Student: The target is copper resistance protein NlpE from Emticicia, possibly just one domain of it.

Target sequence: MKKIVLYCSFIFALGACKSKNAETTTTETTTANADTVATATAPATETLCFEEKVGKDLTTVTLTIDGNKVTGKMDWLPWEKDQARGTLLGEKKGNEIVADYEYMIEGSNQLEEKVFVLEGDKLLVKSGELEDKNGKLVMKNPGKATIGQTLVKVACK

Starting binder: ESEEELYKRFQRIFRRIARERGYMFADSKEIRKAFREAKKKYGGKNISSKDMEEFVREYLKKQ

Modelled complex:
């Protein structure tokens, strides 16, 4: 029988990714950072998870923040209704995150700019009048935005 | 403009206005109901985007 064992070499490239040396370097860097970084600088990379429940409807956001770069997911999971699941890609300045949210709902691709504010254990989602710029929904006047959702920090799953 | 294209334009406007008002969840069943009501109001034919926006804003006020 055709045992596709050849693919094992790439699978085992786990070890062959030479990550053993990289792990050693990473370990040294981690050790060096532990005592001093806690007082001076933000974490190099962190993942934060948030949710809002309203009845049986759930909204979740996962953010991975690496310096100013933000990636993540945002899911709208209403009970027994159309759901939206999508990706976030953007930047953080201070406590504000501006990200493109790309998602599909009812067979249509959607692109929307989201503006979040990190505030303690909460993620505030700004809301306000939107305009369509070349197929992307963007906030028309961010300075007049209000808070449309407030998600609370939760353990990442 | 086909009926499907008309509906897709209506759906996009509906979801945009809903999000402006803080409604994150807009179910396709509700949007199709609103779309049928809009077609009745405008004679079942080509509805401008401005008319759709006006209709949807009024529709969502009744929620």
């Amino acid at each position: 029988m055709k045992k596709i064992v050849l693919y094992c070499s790439f699978i085992f490239a786990l070890g062959a990714c030479k990550s053993k040396n990289a792990e050693t370097t990473t370990t040294e860097t981690t050790t060096a950072n532990a005592d001093t970084v806690a007082t001076a600088t933000a974490p190099a990379t962190e993942t934060l998870c948030f949710e809002e429940k309203v009845g049986k409807d759930l909204t979740t956001v996962t953010l991975t923040i690496d310096g100013n770069k933000v990636t993540g997911k945002m899911d709208w999971l209403p009970w027994e209704k159309d759901q939206a699941r999508g990706t976030l890609l953007g930047e953080k300045k201070g406590n504000e995150i501006v990200a493109d949210y790309e998602y599909m709902i009812e067979g249509s691709n959607q692109l929307e700019e989201k503006v979040f504010v990190l505030e303690g254990d909460k993620l505030l989602v700004k809301s306000g009048e939107l305009e369509d710029k070349n197929g992307k929904l963007v906030m028309k006047n961010p300075g007049k935005a209000t808070i449309g959702q407030t998600l609370v920090k939760v353990a990442c799953k | 403009e086909s009926e499907e294209e008309l509906y897709k334009r209506f759906q996009r406007i509906f979801r945009r206005i809903a999000r402006e008002r803080g409604y994150m969840f807009a179910d396709s069943k509700e949007i199709r109901k609103a779309f049928r009501e809009a077609k009745k109001k405008y004679g079942g034919k080509n509805i401008s985007s401005k008319d759709m926006e006006e209709f949807v804003r009024e529709y969502l006020k009744k929620q």

Tutor: Every structure and outcome here comes from computational prediction, not laboratory measurement.

Student: The first variant is p.Arg19Ser/p.Ala26Pro/p.Ile31Val. What do the original residues touch?

Tutor: Binder Arg19, in helix 1, forms a salt bridge with target Glu112, hydrogen-bonds to Tyr103 and Ser127, and lies against Leu130. Ala26 in the loop and Ile31 in helix 2 make no lasting contact. Predicted affinity rises, making this the current lead. Ser19 hydrogen-bonds to Glu112, while Pro26 and Val31 stay off the target. A smaller residue may fit better at 19, though the three effects cannot be separated.

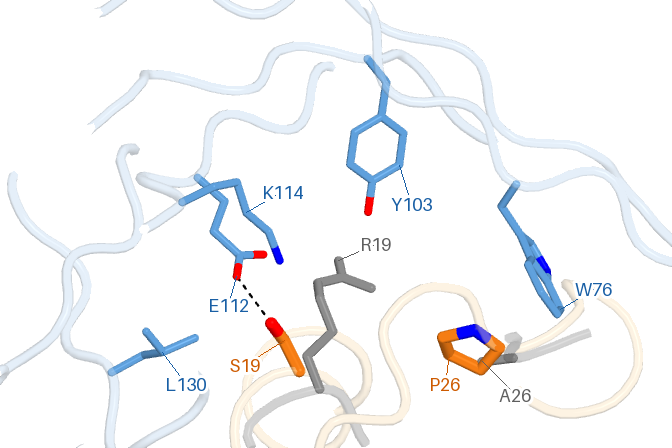
Binder p.Arg19Ser/p.Ala26Pro with target Trp76, Glu112 and Leu130, showing old side chains in gray, new ones in orange and target residues in blue. Dashes in these pictures mark polar contacts in a single prediction; the discussion ignores those that don't recur across predictions.

Student: What about p.Arg15Phe/p.Ser28Tyr?

Tutor: Binder Arg15 rests against target Ile105, and Ser28 hydrogen-bonds to Asp82 and Glu106. The predicted effect is negative. Phe15 still meets Ile105, but Tyr28 touches both acids without hydrogen bonding, and binder Asp27 loses Asp82. A bulky ring may disrupt this polar patch.

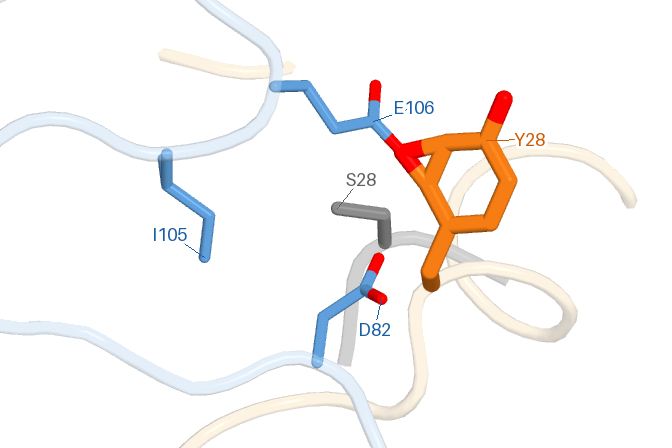
Binder p.Ser28Tyr with target Asp82, Ile105 and Glu106.

Student: And p.Arg16Pro?

Tutor: Binder Arg16, in helix 1, leans on target Leu130 and Leu137. Predicted affinity falls sharply, and the binder cannot be placed reliably. Proline lacks a backbone amide hydrogen and a long side chain, so it probably distorts the helix and uncovers the leucines.

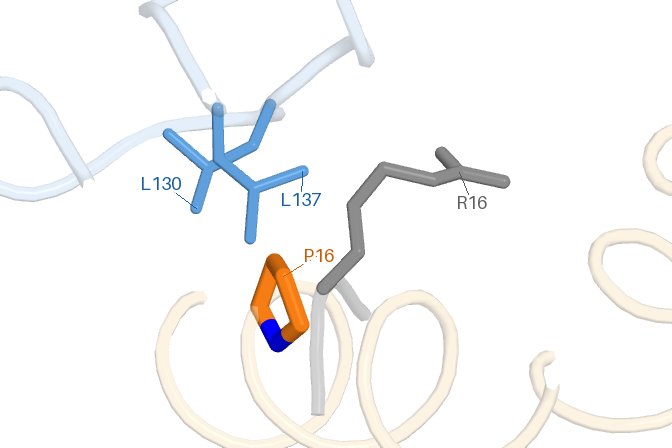
Binder p.Arg16Pro with target Leu130 and Leu137.

Student: How does p.Arg12Lys fare?

Tutor: Binder Arg12 forms a salt bridge with target Asp132 and a hydrogen bond to the Gly135 backbone. Predicted affinity is essentially unchanged, so the current lead stays. Lys12 loses both and only grazes Gln110, suggesting those bonds contribute little here.

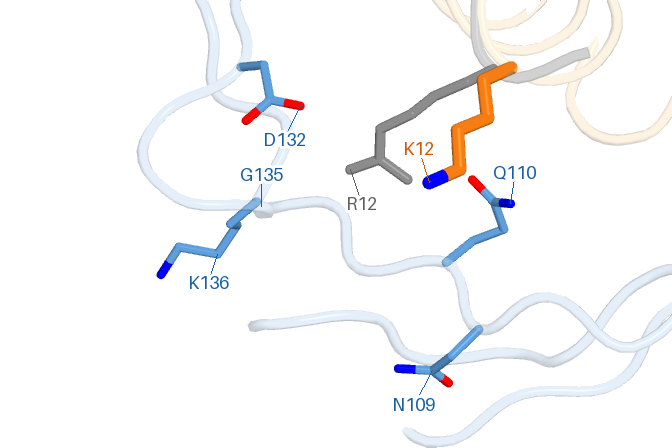
Binder p.Arg12Lys with target Gln110, Asp132 and Gly135.

Student: What happens with p.Lys8His/p.Glu20Asn?

Tutor: Binder Lys8 has no consistent partner, while Glu20 lies along target Gly128, Glu129 and Leu130, hydrogen-bonding to the backbone of the last. Predicted affinity falls, and the binding position becomes uncertain. Asparagine may be too short for that bond, though His8 could also matter.

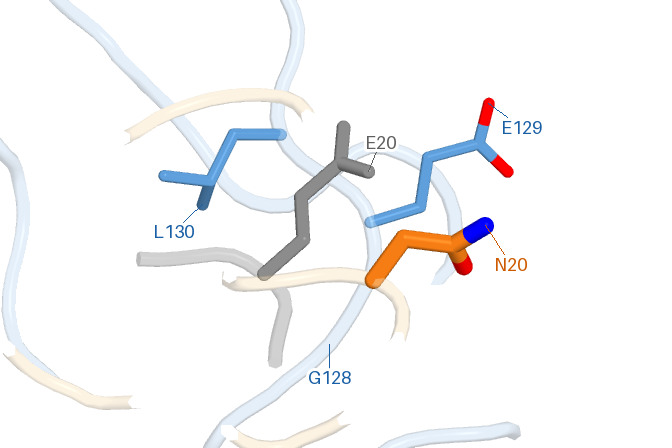
Binder p.Glu20Asn with target Gly128, Glu129 and Leu130.

Student: And p.Glu20Asp/p.Asp27Lys?

Tutor: Binder Glu20 has those same contacts. Asp27, in the loop, touches target Lys81 and bonds to the Asp82 backbone, despite sharing that residue's charge. The predicted effect is negative, again without a dependable placement. Shortening residue 20 may hurt, as may putting a positive charge beside Lys81.

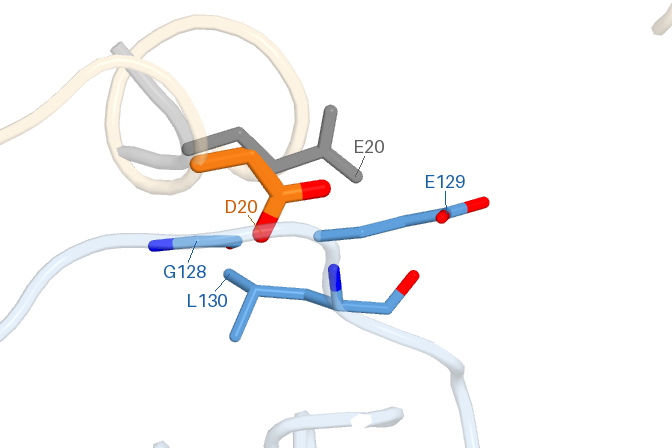
Binder p.Glu20Asp with target Gly128, Glu129 and Leu130, the variant overlaid on the earlier design's pose.

Student: What does p.Arg12Pro do?

Tutor: It removes the binder arginine that bonds to target Asp132 and Gly135. The predicted effect is neutral, and it is not kept. Pro12 just brushes Ser108 and Gln110. Binder Gln11 and Ser28 each lose a hydrogen bond, while Arg15 gains a salt bridge to target Glu106, perhaps compensating. The contacts do not explain why the helix tolerates proline here.

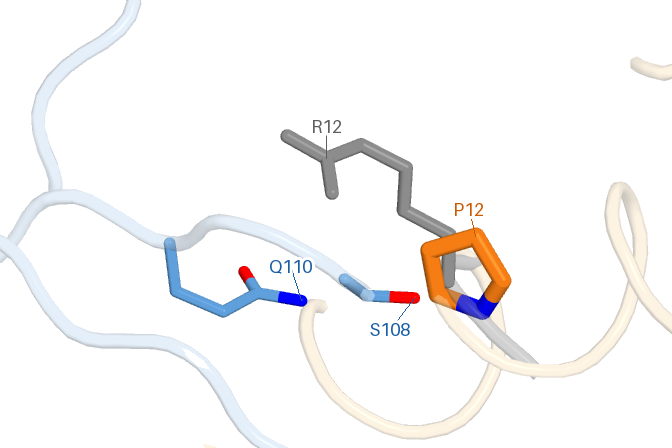
Binder p.Arg12Pro with target Ser108 and Gln110, the old binder overlaid on the new pose.

Student: How about p.Arg16Ile/p.Ser19Arg/p.Phe25Tyr?

Tutor: Binder Arg16 covers target Leu130 and Leu137, and Ser19 bonds to Glu112. Phe25, in the loop, nestles among Trp76, Ala84, Tyr101 and Tyr103. Predicted affinity falls. Ile16 keeps both leucines, but Tyr25 retains only Trp76, and Arg19 regains its salt bridge while approaching positive Lys114. Binder Glu20 also loses Leu130. Charge repulsion and a hydroxyl in a hydrophobic site are both plausible costs.

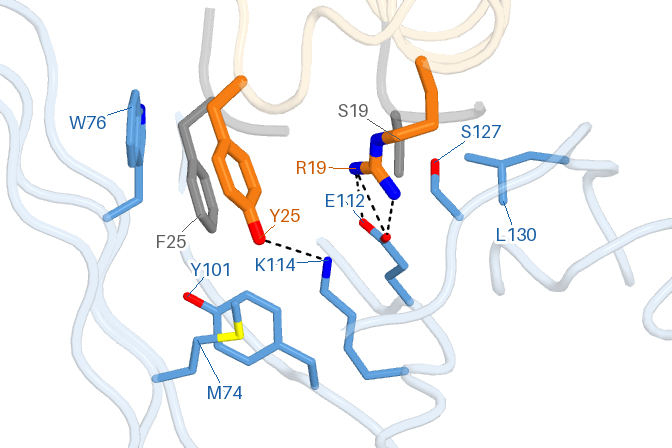
Binder p.Ser19Arg/p.Phe25Tyr with target Trp76, Glu112, Lys114 and Leu130.

Student: And p.Arg16Met?

Tutor: This replaces the binder arginine lying on target Leu130 and Leu137. Predicted affinity rises sharply, and this becomes the current lead. The binder shifts, with Met16 against Glu131, Asp132 and Leu137. Binder Arg15 leaves Ile105 for a salt bridge with Glu112. Gln11 trades Glu106 for the Ile105 backbone, and the Lys8 backbone bonds to Gln110. A flexible, uncharged side chain probably lets helix 1 settle more favorably.

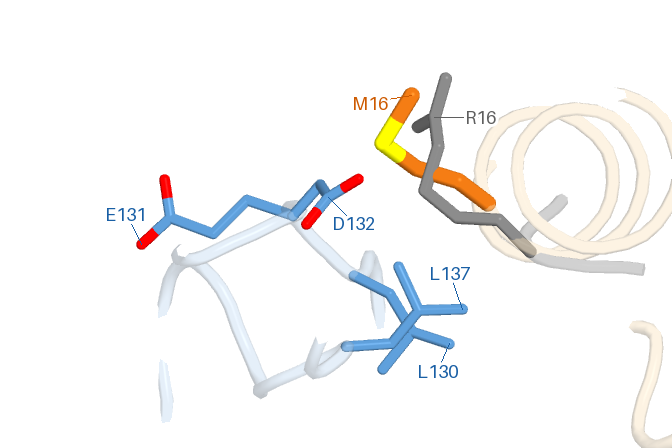
Binder p.Arg16Met with target Leu130, Glu131, Asp132 and Leu137.

Student: What about p.Ser19His?

Tutor: Binder Ser19 now sits against target Leu130 and hydrogen-bonds to its backbone. The predicted effect is strongly negative, and no trustworthy arrangement emerges. The ring is probably too large for such a close approach.

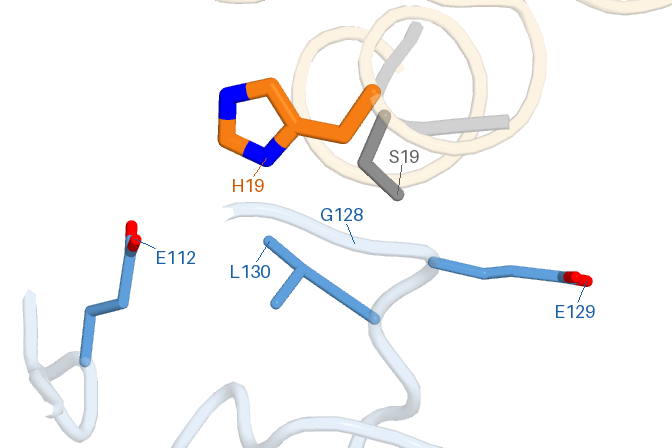
Binder p.Ser19His with target Glu112, Glu129 and Leu130, the variant overlaid on the earlier design's pose.

Student: What comes of p.Met16Tyr/p.Glu20Tyr?

Tutor: Binder Met16 contacts target Glu131, Asp132 and Leu137, while Glu20 rests beside the like-charged Glu129. Predicted affinity falls steeply, leaving the binder's placement unresolved. Two large rings on one helical face may crowd the target, though either could be responsible.

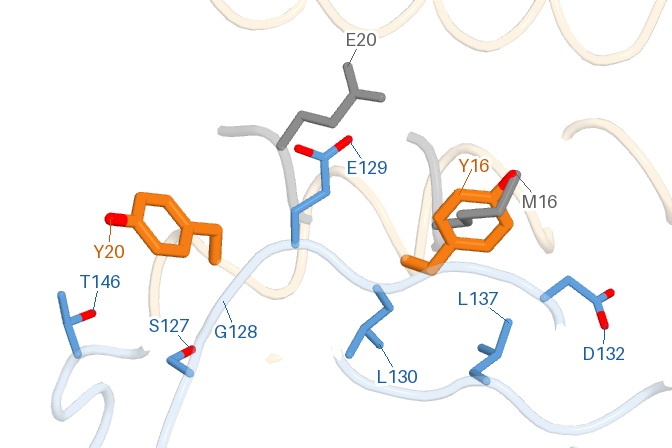
Binder p.Met16Tyr/p.Glu20Tyr with target Glu129, Leu130, Asp132 and Leu137.

Student: And p.Glu4Lys/p.Tyr59Phe?

Tutor: Neither binder Glu4, in helix 1, nor Tyr59, in helix 3, regularly touches the target. The predicted effect is positive, giving a new current lead. Lys4 skims target Gly107, and Phe59 stays away. Binder Arg32 gains a salt bridge to Asp82, while Ser28 moves its hydrogen bond from Asp82 to Glu106. Added positive charge may suit this acidic surface, but the direct contacts explain little.

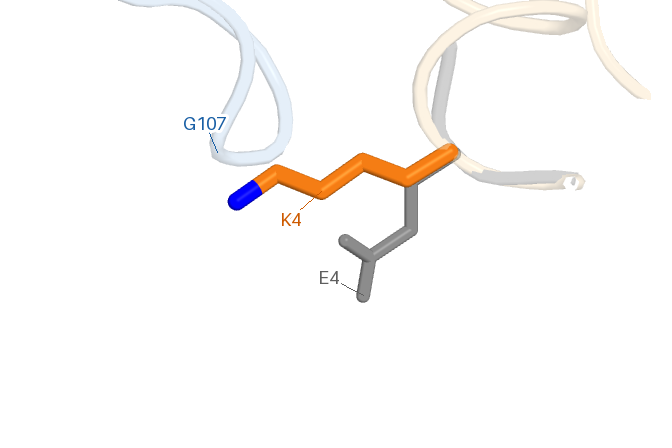
Binder p.Glu4Lys with target Gly107.

Student: What does p.Lys50Glu change?

Tutor: Binder Lys50, in helix 3, has no target partner. Predicted affinity holds steady, and the current lead stays. Glu50 makes no contact either, so charge this far from the interface seems unimportant.

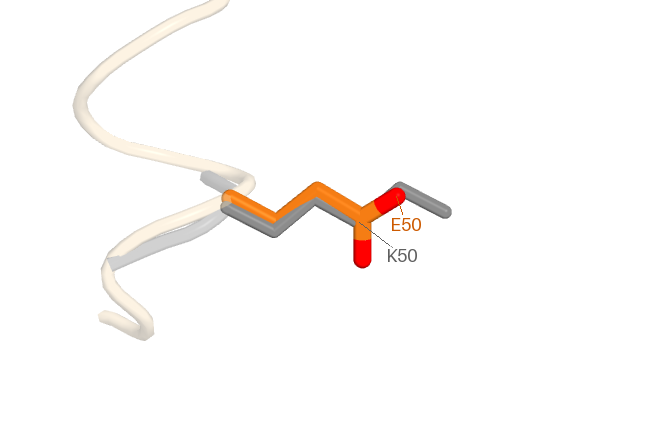
Binder p.Lys50Glu, with no target residue close enough to draw.

Student: How does p.Phe25Met/p.Glu30Leu fare?

Tutor: Binder Phe25 touches target Trp76, Ala84 and Tyr103, whereas Glu30, in helix 2, stays off the target. Predicted affinity rises, and both substitutions join the current lead. Met25 keeps Trp76 and Tyr103, and Leu30 makes no contact. Methionine may adapt better to the aromatic rings, or removing an acid may help.

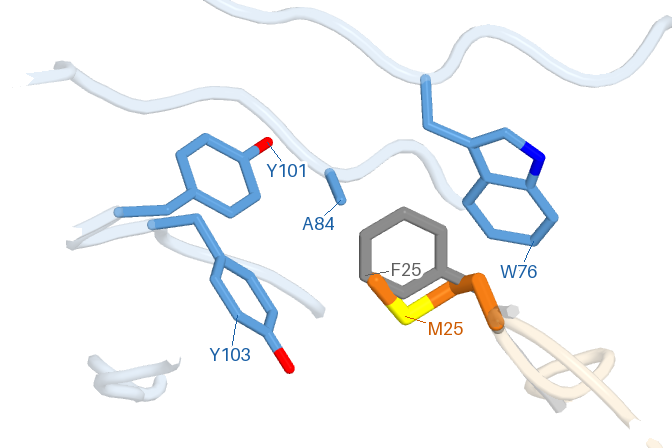
Binder p.Phe25Met with target Trp76, Ala84 and Tyr103.

Student: What about p.Lys8Leu/p.Ser19Lys?

Tutor: Binder Lys8 lies against target Ser108, with its backbone bonded to Gln110. Ser19 touches Glu129 and bonds to the Leu130 backbone. The predicted effect is strongly negative, with no reliable binding geometry. Lysine probably overfills position 19, although Leu8 may contribute.

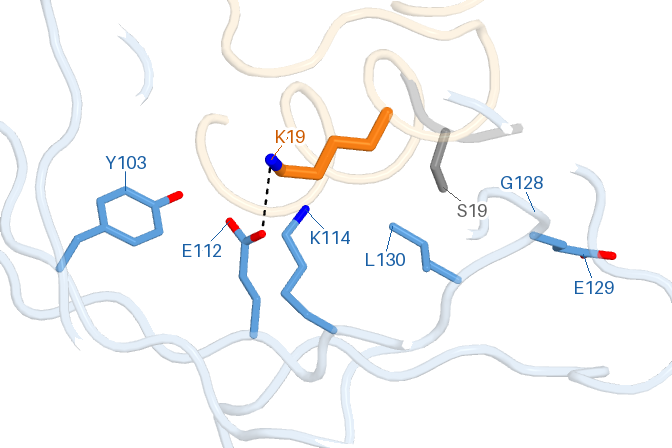
Binder p.Ser19Lys with target Glu112, Lys114, Glu129 and Leu130.

Student: And p.Leu6Arg/p.Arg21Lys/p.Met25Phe?

Tutor: Binder Leu6 and Arg21, in helix 1, lack stable target contacts, and Met25 sits against target Trp76 and Tyr103. Predicted affinity falls. Arg6 and Lys21 remain uninvolved, Phe25 adds Ala84, and binder Gln11 loses its bond to target Ser108. This fits a preference for methionine at 25, though Arg6 might instead unsettle the binder's fold.

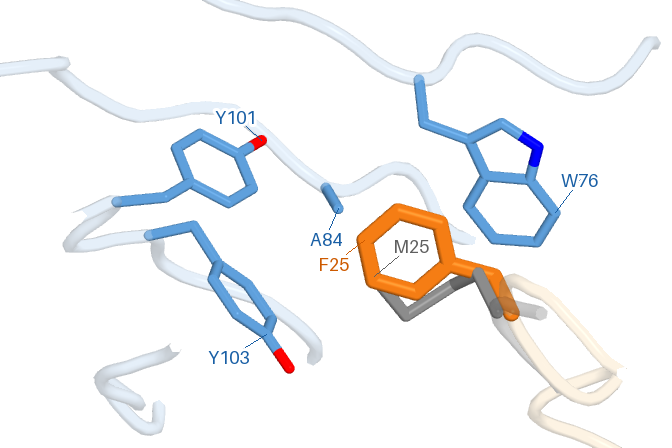
Binder p.Met25Phe with target Trp76, Ala84 and Tyr103.

Student: What happens with p.Ser19Arg/p.Met25Phe?

Tutor: Binder Ser19 hugs target Glu129 and Leu130, and Met25 meets Trp76 and Tyr103. Predicted affinity falls a long way. Arg19 reaches Glu112 but comes near Lys114 and lacks serine's backbone bond, while Phe25 touches only Trp76. Binder Gln11, Arg15 and Glu20 lose contacts with target Ile105, Leu130 and Glu129, respectively. Arginine's bulk probably displaces the helix, outweighing its salt bridge.

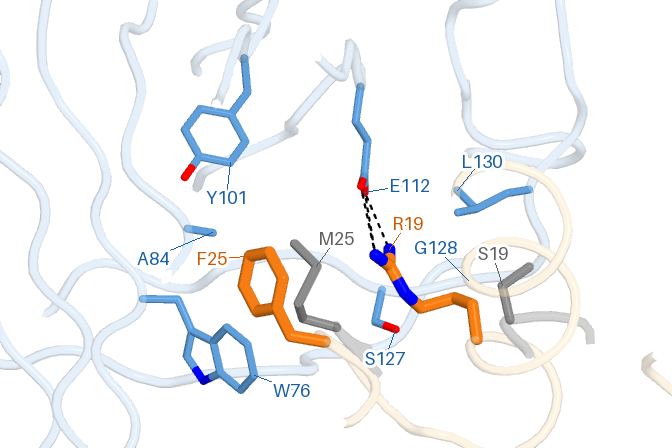
Binder p.Ser19Arg/p.Met25Phe with target Trp76, Glu112 and Leu130.

Student: And p.Lys8His/p.Ser19Trp/p.Arg32His?

Tutor: Binder Lys8 contacts target Ser108 and Gln110, Ser19 bonds to Leu130, and Arg32 forms salt bridges with Asp82 and Glu106. The predicted effect is strongly negative. His8 bonds to Ser108 but loses Gln110, and Trp19 lies on Gly128 and Glu129, having lost Leu130. His32 hydrogen-bonds to Glu106 without either salt bridge. Both bulk at 19 and lost charge at 32 could account for it.

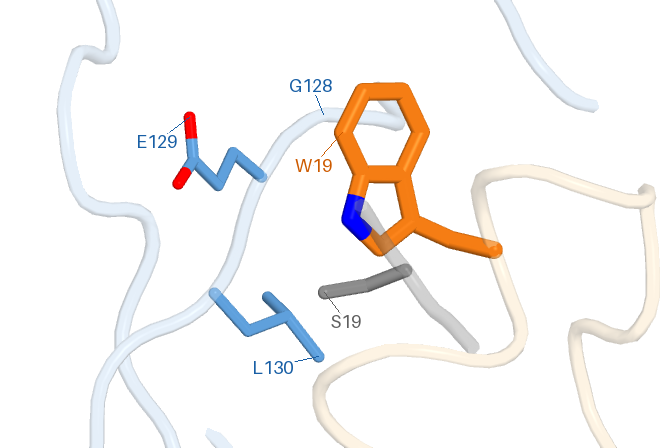
Binder p.Ser19Trp with target Gly128, Glu129 and Leu130.

Student: Which design is best overall?

Tutor: The current lead, carrying p.Glu4Lys/p.Arg16Met/p.Arg19Ser/p.Phe25Met/p.Ala26Pro/p.Glu30Leu/p.Ile31Val/p.Tyr59Phe. Its predicted affinity is far above the starting design's, and its interface is modelled with confidence.

Final binder: ESEKELYKRFQRIFRMIASERGYMMPDSKLVRKAFREAKKKYGGKNISSKDMEEFVREFLKKQ

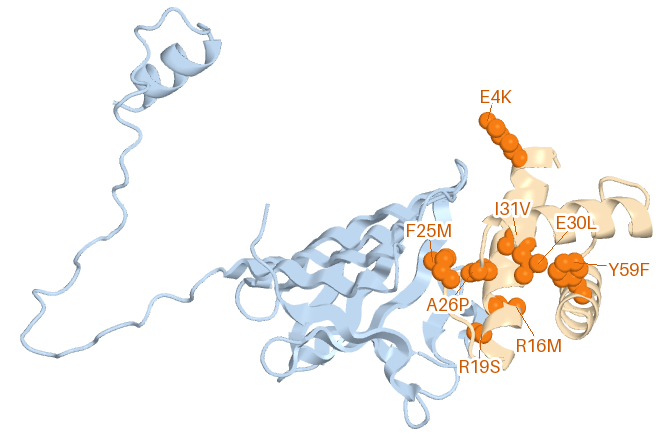
The final complex, with the target in pale blue, the binder in pale orange and side chains that differ from the start as orange spheres.

Student: So what does this target want from a binder?

Tutor: The predictions favor helix 1 lying close to target residues Glu129 to Asp132 and Leu137. The clearest preferences are flexible, uncharged methionine at binder position 16 and small serine at 19, bonding to the Leu130 backbone. Binder Arg15 pairs with target Glu112, and Gln11 bonds to Ile105, Ser108 and Gln110. Binder Arg12 pairs with target Asp132, though it appears replaceable in the earlier pose.

Beyond that helix, the favored design sets hydrophobic Met25 against target Trp76 and Tyr103, and acidic Asp27 against Lys81. Small, polar Ser28 and positive Arg32 face the target's Asp82 and Glu106.

The predictions argue against proline at binder position 16 and large side chains at 19, even ones offering a salt bridge. Tyrosine at 16, 25 or 28 and replacements for Glu20 also look unfavorable, though that evidence comes only from combined substitutions.